Researcher: The target is an alpha-L-arabinofuranosidase B arabinose-binding domain-containing protein from Streptomyces.

Target sequence: MPSPAASPTKGASDPKPAVVQRSVQSANYPDRYWHLSNGYVRLDAIGSGPEQREDSTFTLVKGLANSSCYSFLTSDGTYLRHRSFVLVKQRNDGSSLFQQDATFCARASYSGTVMLESVNYPGYFLRHERFQLKLERYEYSGQYRADSTFRLVEGLA

Starting minibinder: QDMSNEEIERRIKLLQSAPLSENPKTLTPEELKEYRKEYPFALVVPKDKNGNYEIFPSDDPAFKKQ

In silico complex, binder last:
């Protein structure tokens, strides 16, 4: 019995390419996400409130210091960058150092997940510790890999 | 070569869908520098305090620079 197919309705306009918005889910704490809090990035459970959902959603853009890597743009126009090995938000000041500190190269990890390597500190990856995001030199351990493994998921906002 | 929003989306999806090799390979820092030019998406992690790295090669062409 042939089912009548629903006829697709053509849209009246062609939208511009959508920005790539993602939340960053911890693989070993799957109920927690990167969450901007007081200028730092925590690993928090995110409820239904629009502010916390906005503060846990980032736009991925071409890396400011490397076009094969990425930078994380926040909703208030700042970027995530490492500073003294802690992940913080800051406005792009145009310096080469800032642009390097804000550029992270996504590496495949376990199936469906990534690790994020600093472009200017090769061998250093973003990881959570005590529910705060930091940049730390790779340790050959299951714990380090678990703490540095994330999923880039649809933005919660 | 320009990384548009569509290309960013495509690379993220490929990176999160591709399997990793179970046979890691060791590279020196100089070999890593060359390897990253060709395989920007592969997992490369420090192996030891001597500055060597482990890579987890994959046959999936998504890890190779287009």
């Amino acid at each position: 019995m042939p089912s009548p197919a629903a006829s697709p309705t053509k849209g009246a306009s062609d939208p511009k390419p959508a920005v790539v918005q993602r939340s960053v889910q911890s693989a070993n704490y799957p109920d927690r996400y990167w969450h901007l809090s007081n200028g730092y990035v925590r690993l928090d459970a995110i409820g239904s409130g629009p502010e916390q959902r906005e503060d846990s959603t980032f736009t991925l853009v071409k890396g400011l210091a490397n076009s094969s890597c990425y930078s994380f743009l926040t909703s208030d126009g700042t970027y995530l960058r490492h500073r003294s090995f802690v992940l913080v938000k800051q406005r792009n000041d145009g310096s080469s150092l800032f642009q390097q500190d804000a550029t992270f190269c996504a590496r495949a990890s376990y199936s469906g997940t990534v690790m994020l390597e600093s472009v200017n500190y090769p061998g250093y990856f973003l990881r959570h510790e005590r529910f705060q995001l930091k940049l730390e030199r790779y340790e050959y351990s299951g714990q380090y890999r678990a703490d540095s493994t994330f999923r880039l998921v649809e933005g919660l906002a | 070569q320009d990384m548009s929003n569509e290309e960013i989306e495509r690379r993220i999806k490929l990176l999160q869908s591709a399997p990793l090799s179970e046979n890691p390979k060791t590279l020196t820092p100089e070999e890593l520098k060359e390897y990253r030019k060709e395989y920007p998406f592969a997992l490369v992690v420090p192996k030891d305090k001597n500055g060597n790295y482990e890579i987890f090669p994959s046959d999936d062409p998504a890890f190779k620079k287009q």

All structures and binding effects discussed here are computed, not measured.

The first variant makes the binder replacements Q16R and E54Q. What do they do?

Modeller: Binder Q16, in the first helix, touches target G112, V114 and L152 and hydrogen bonds to the backbones of G112 and L152; E54 has no steady partner. The pair is a predicted loss, so the starting design remains the running best. No reliable pose emerges. Arginine may fit the glutamine's site poorly, but neither replacement is tested alone.

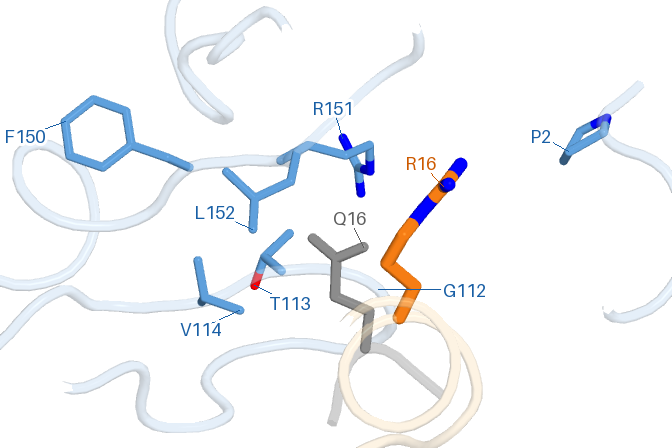
Binder Q16R, with the old side chain gray, the new one orange and target residues, including G112, V114 and L152, blue. Throughout, dashed lines are the polar contacts of just the one model drawn; a bond that most other predictions lack is treated as absent in the text.

Researcher: What about A42H in a binder loop?

Modeller: A42 only grazes target R107. Predicted binding is about the same, and the replacement is not kept. Histidine also grazes R107, suggesting a peripheral position, although binder L43 gains contact with target F125.

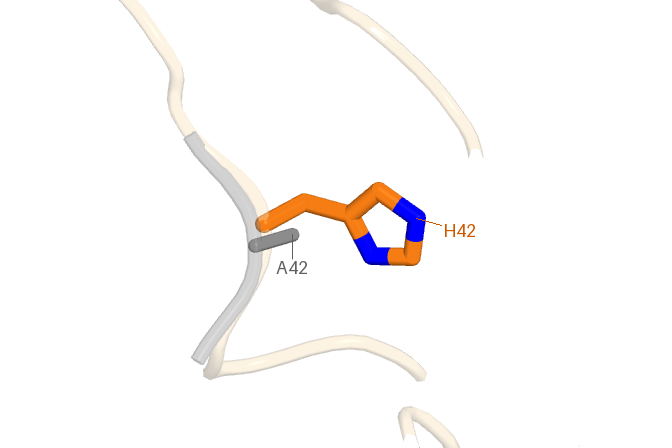
The binder replacement A42H.

Researcher: And its neighbour, F41L?

Modeller: Binder F41 lightly touches target S68, A106, R107 and A108. No appreciable change is predicted, so phenylalanine stays. Leucine forms a backbone hydrogen bond with target A108, a kind of contact that needs no particular side chain.

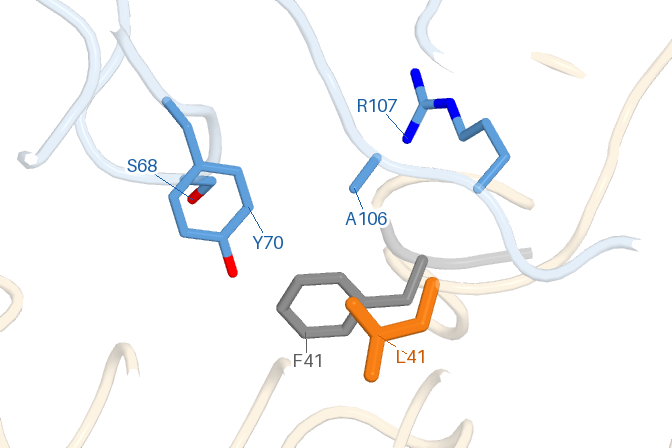
Binder F41L with target S68, Y70, A106 and R107.

Researcher: How do M3V and R11H fare in the binder's first helix?

Modeller: M3 rests against target K62, S68 and Y70, while R11 skims S67, S68 and Y70. Modelled binding stays level, and neither is retained. Valine has no steady contact, but histidine packs against and hydrogen bonds to target Y70. Target K62 switches its salt bridge from binder D2 to E7. These changes may offset each other.

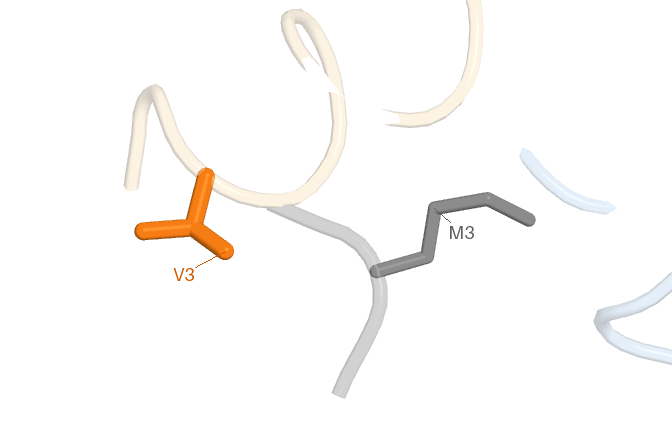
Binder M3V, with the old binder laid onto the new pose.

Researcher: What happens with binder L15K and Q16T?

Modeller: L15 sits against target A106, A108 and V114, and Q16 bonds to the backbone at target G112 and L152. This variant is a large predicted loss and is dropped. Its placement is uncertain. Burying a charged lysine on a nonpolar patch is a plausible cost, though threonine's shorter reach could also matter.

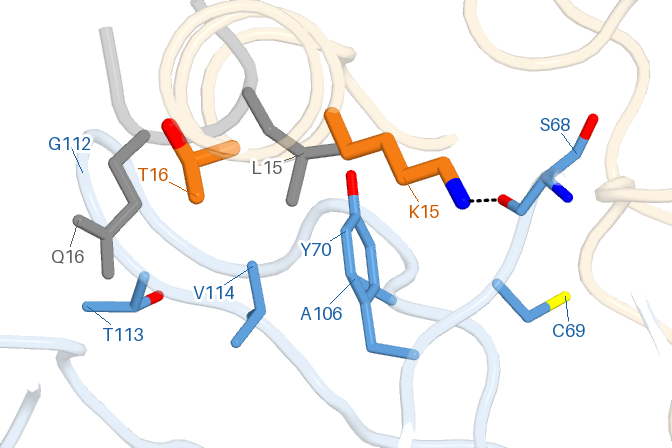
Binder Q16T and L15K with target residues including Y70, A106, G112 and V114.

Researcher: What does binder F56Y do?

Modeller: F56, in a loop, just brushes target R145. The replacement is expected to help and joins the running best. Tyrosine has no steady target contact itself, but the pose shifts. Binder V44 gains a backbone hydrogen bond with target A108, and binder V45 and P46 meet target A108 and M115, respectively. Binder D2, L20 and P40 lose contacts. The contacts do not explain how the added hydroxyl brings this about.

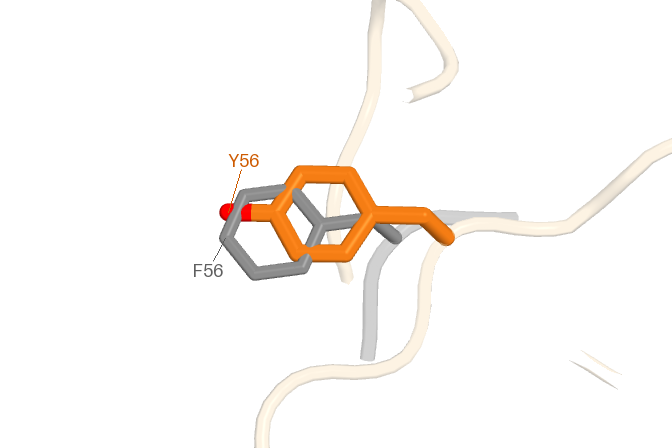
Binder F56Y, with the old binder superimposed on the new pose.

Researcher: And D48M on that design?

Modeller: Binder D48 is a loop residue at the edge of target Y138 and Y140. Methionine is predicted to diminish binding and is not kept. It only grazes Y138, while binder V44 and V45 lose their contacts with target A108, and binder Y53 its hydrogen bond to target E117. The nonpolar side chain seems to find little packing in return.

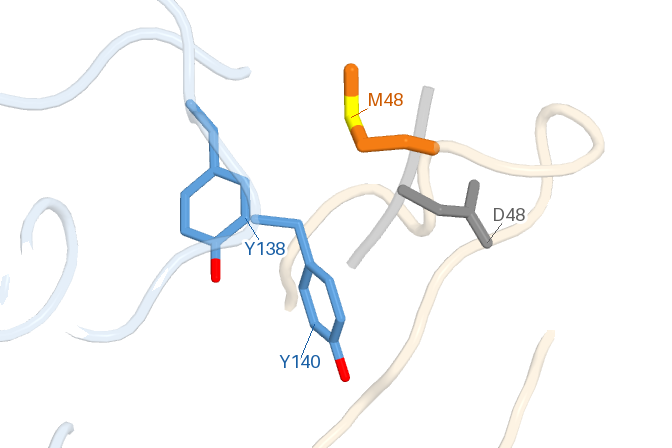
Binder D48M near target Y138 and Y140, with the old binder laid onto the new pose.

Researcher: How about the binder loop replacements L20I and V45T?

Modeller: L20 now has no steady contact, and V45 leans on target A108. Together they give a predicted gain, and both are carried forward. In a shifted pose, I20 lies along target A108 through S111, with a backbone hydrogen bond to S111. T45 meets target Y138 and Y140 and hydrogen bonds to Y140. Binder P40 and F41 gain backbone bonds, while Q16 and V44 give some up. Isoleucine's shape may suit its stretch of target, and threonine offers the tyrosines both a methyl and a hydroxyl, but the credit cannot be divided.

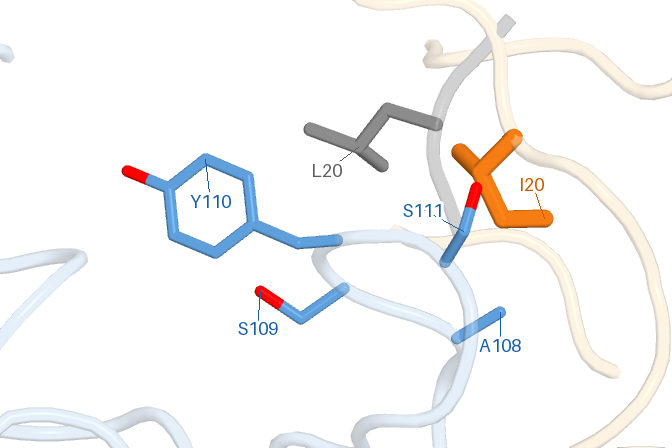
Binder L20I with target A108, S109, Y110 and S111, the old binder overlaid on the new pose.

Researcher: What comes of binder V44I?

Modeller: V44 makes only glancing contact with target F125. Isoleucine is predicted to boost binding and enters the running best. Its own contact remains marginal, but binder Y56 gains a hydrogen bond to target R145, so the effect may be indirect, through the way the loop sits.

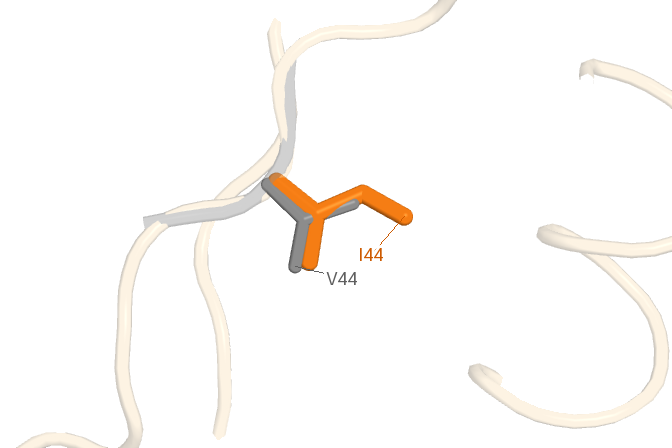
The binder replacement V44I.

Researcher: And L15A in the binder's first helix?

Modeller: L15 nestles against target A106, R107, A108 and V114. The predicted loss is large, so leucine stays. Alanine scarcely reaches that patch, and binder I20 and P46 lose backbone hydrogen bonds to target S111 and Y140. Leucine's nonpolar bulk probably fills the site and steadies the surrounding interface.

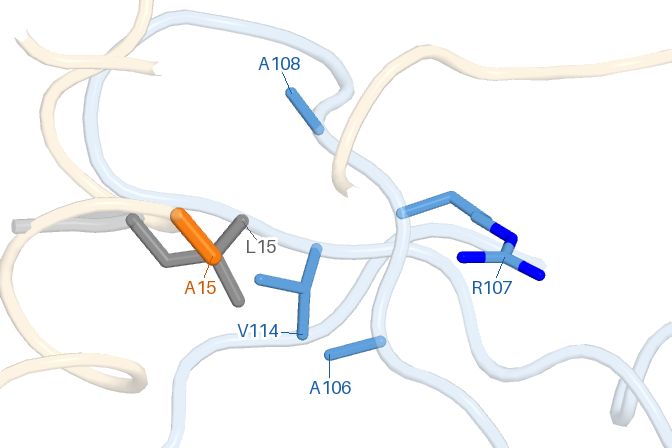
Binder L15A with target A106, R107, A108 and V114.

Researcher: What about binder F41Y with F63H?

Modeller: Both loop residues meet target A108, F41 through a backbone hydrogen bond and F63 through packing. The pair is expected to hurt badly and is discarded. Tyrosine keeps the backbone bond, whereas histidine hardly reaches A108. Lost packing or added polarity could be responsible, and the two replacements cannot be separated.

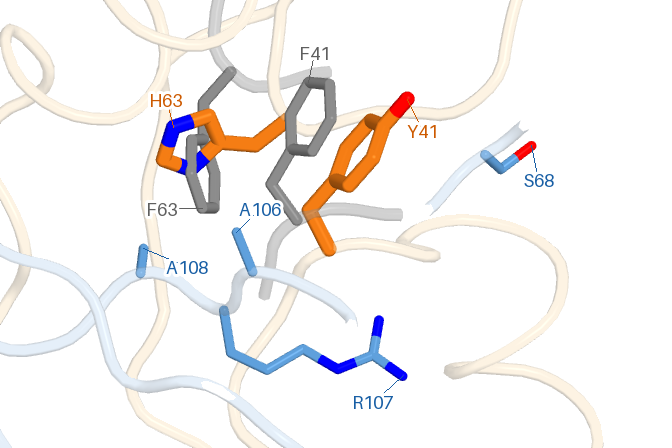
Binder F41Y and F63H with target S68, A106, R107 and A108.

Researcher: How does binder Y56Q fare?

Modeller: Y56 lies against target R145 and hydrogen bonds to it. Glutamine is predicted to diminish binding sharply, so tyrosine remains. Q56 has no steady partner, and binder I20 loses contacts with target A108, Y110 and S111, although binder I44 and T45 gain bonds to A108. An aromatic ring offers arginine a broad face, which a flexible amide probably cannot replace.

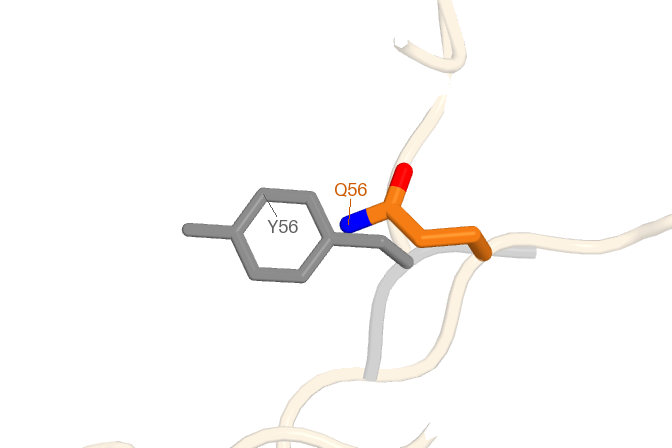
Binder Y56Q, with the old binder laid onto the new pose.

Researcher: What follows from binder R11E and D48N?

Modeller: R11 skims target S68 and Y70, and D48 skims Y140. This variant is a predicted gain and becomes the running best. E11 forms a salt bridge with target K62 and a hydrogen bond to Y70, while N48 settles against target Y140. Binder E7 also pairs with K62, though binder M3 and I12 lose some packing. Reversing a positive charge near lysine makes electrostatic sense, but N48 may share the credit.

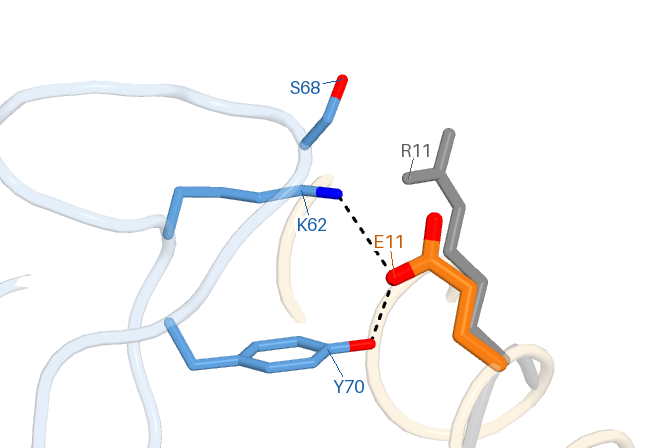
Binder R11E with target K62, S68 and Y70.

Researcher: And I12S with A18D, both in the binder?

Modeller: I12 touches target L152, and binder A18 lies in a loop at the fringe of target S111 and G112. A large loss is predicted, leaving the running best unchanged. There is no dependable pose to inspect. Serine may remove useful hydrophobic packing, or aspartate may bring a charge that finds no partner.

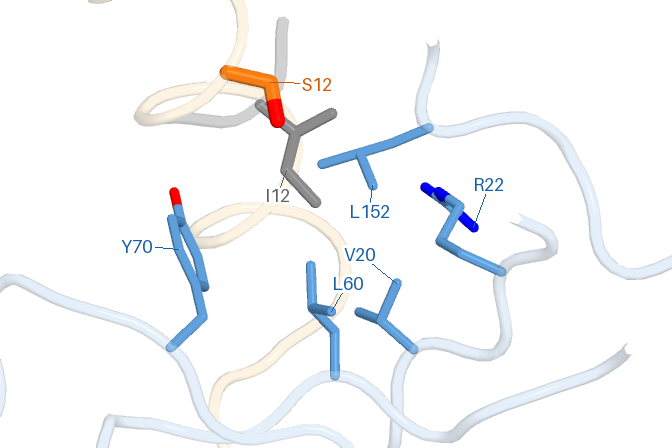
Binder I12S with target V20, R22, L60, Y70 and L152.

Researcher: What do binder L15Y and Y56E do?

Modeller: L15 occupies the patch around target A106, A108 and V114, and Y56 rests on target R145. The combination is expected to hurt greatly and is set aside. Its pose is unresolved. Tyrosine might crowd the leucine site, while glutamate removes the ring at 56; its charge, though opposite to arginine's, does not rescue this pair.

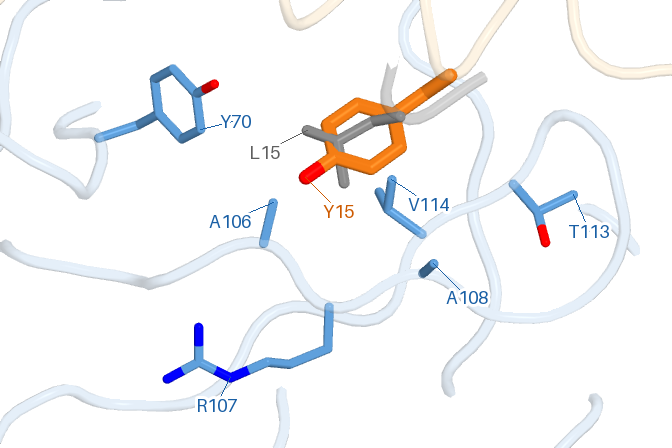
Binder L15Y with target residues including Y70, A106, A108 and V114.

Researcher: How about binder A18D with Y56K?

Modeller: Binder A18 brushes target S111 and G112, and Y56 contacts target R145. The result is a large predicted loss, and neither is kept. The binder cannot be placed with confidence. Lysine would remove the ring and put like charges together, although aspartate could contribute too.

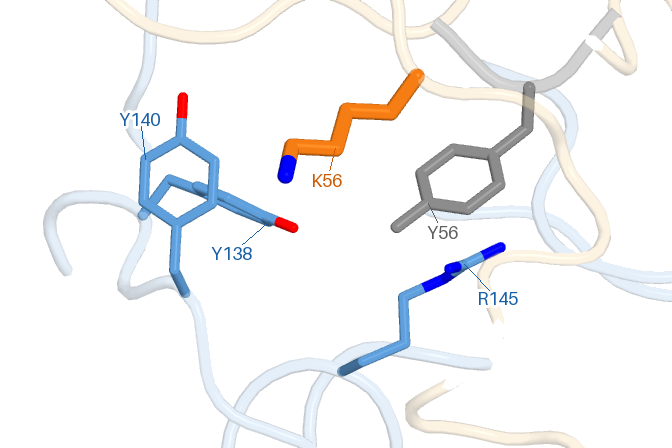
Binder Y56K with target Y138, Y140 and R145.

Researcher: And binder N5I with Y56Q?

Modeller: N5, early in the first helix, touches target A18 and V20 and hydrogen bonds to that alanine's backbone; Y56 lies on target R145. These replacements are predicted to diminish binding severely and are dropped. No trustworthy pose results. Isoleucine's side chain cannot hydrogen bond, but Y56Q alone is already costly in an earlier design, so the role of N5I is unclear.

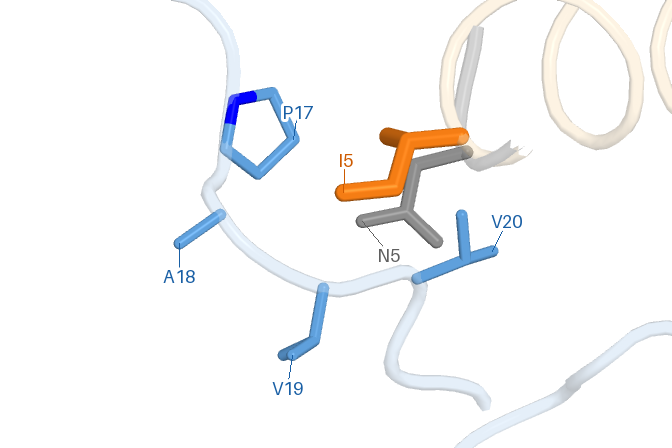
Binder N5I with target P17, A18, V19 and V20.

Researcher: What happens with binder E7K and E11L?

Modeller: Both glutamates form salt bridges with target K62, and E11 hydrogen bonds to target Y70. The variant is expected to hurt, so the glutamates stay. K7 has no steady contact, L11 only grazes Y70, and binder I8 loses its packing against K62. Removing that lysine's acidic partners is the likely cost.

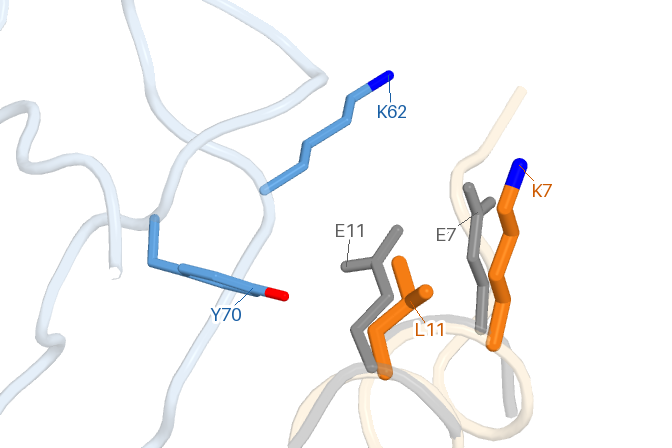
Binder E11L and E7K with target K62 and Y70.

Researcher: What about binder I12M and P40Q?

Modeller: I12 touches target L152, and the backbone of loop residue P40 hydrogen bonds to target R107. This is a large predicted loss, and the running best stands. Methionine reaches target L60, Y70 and L152, while Q40 has no steady contact. Proline's rigidity may hold the loop in place, or methionine may fit less well despite touching more; the pair cannot distinguish these possibilities.

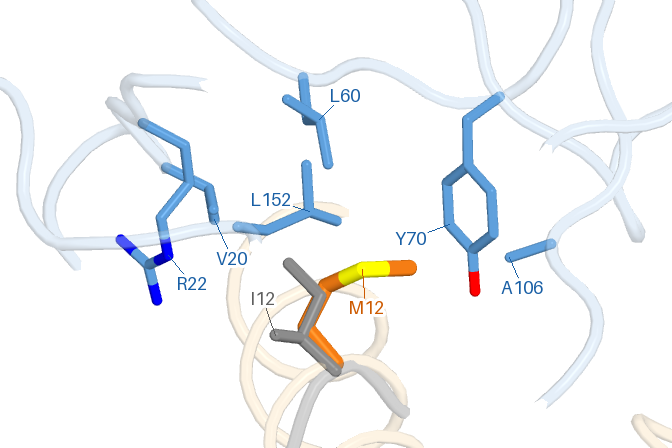
Binder I12M with target residues including L60, Y70 and L152.

Researcher: Which design is best overall?

Modeller: The one carrying R11E, L20I, V44I, V45T, D48N and F56Y. It is a large predicted gain over the start, with a confidently modelled interface.

Final sequence: QDMSNEEIEREIKLLQSAPISENPKTLTPEELKEYRKEYPFALITPKNKNGNYEIYPSDDPAFKKQ

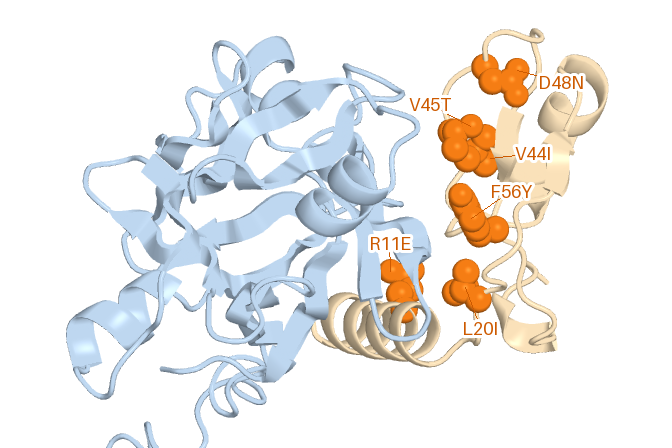
The whole final complex, with the target pale blue, the binder pale orange and side chains that differ from the start as orange spheres.

Researcher: What does this target want from a binder?

Modeller: The predictions favor a helix with a nonpolar face: binder I8 against target V20, L60, V61 and Y70, binder I12 against target L152, and binder L15 against target A106, A108 and V114. Leucine at 15 has the most direct support. Polar contacts surround that face. Binder E7 and E11 pair with target K62, binder E9 pairs with target R22, and the amides of binder N5 and Q16 reach the target backbone.

In the binder's loops, the predictions favor tyrosine at 56 beside target R145 and isoleucine at 44, each supported by a single replacement. Paired replacements point to isoleucine at 20 near target A108, Y110 and S111, and to small, neutral polar residues at 45 and 48 against target Y140. Binder P40 and F41 supply backbone bonds to target R107 and A108, with binder L43 and F63 adding nonpolar packing.

The clearest things to avoid are shrinking binder L15 and removing the ring at 56. On paired evidence, the predictions also argue against stripping the acids near target K62, making the binder's nonpolar contacts polar, or disturbing its Q16 and P40.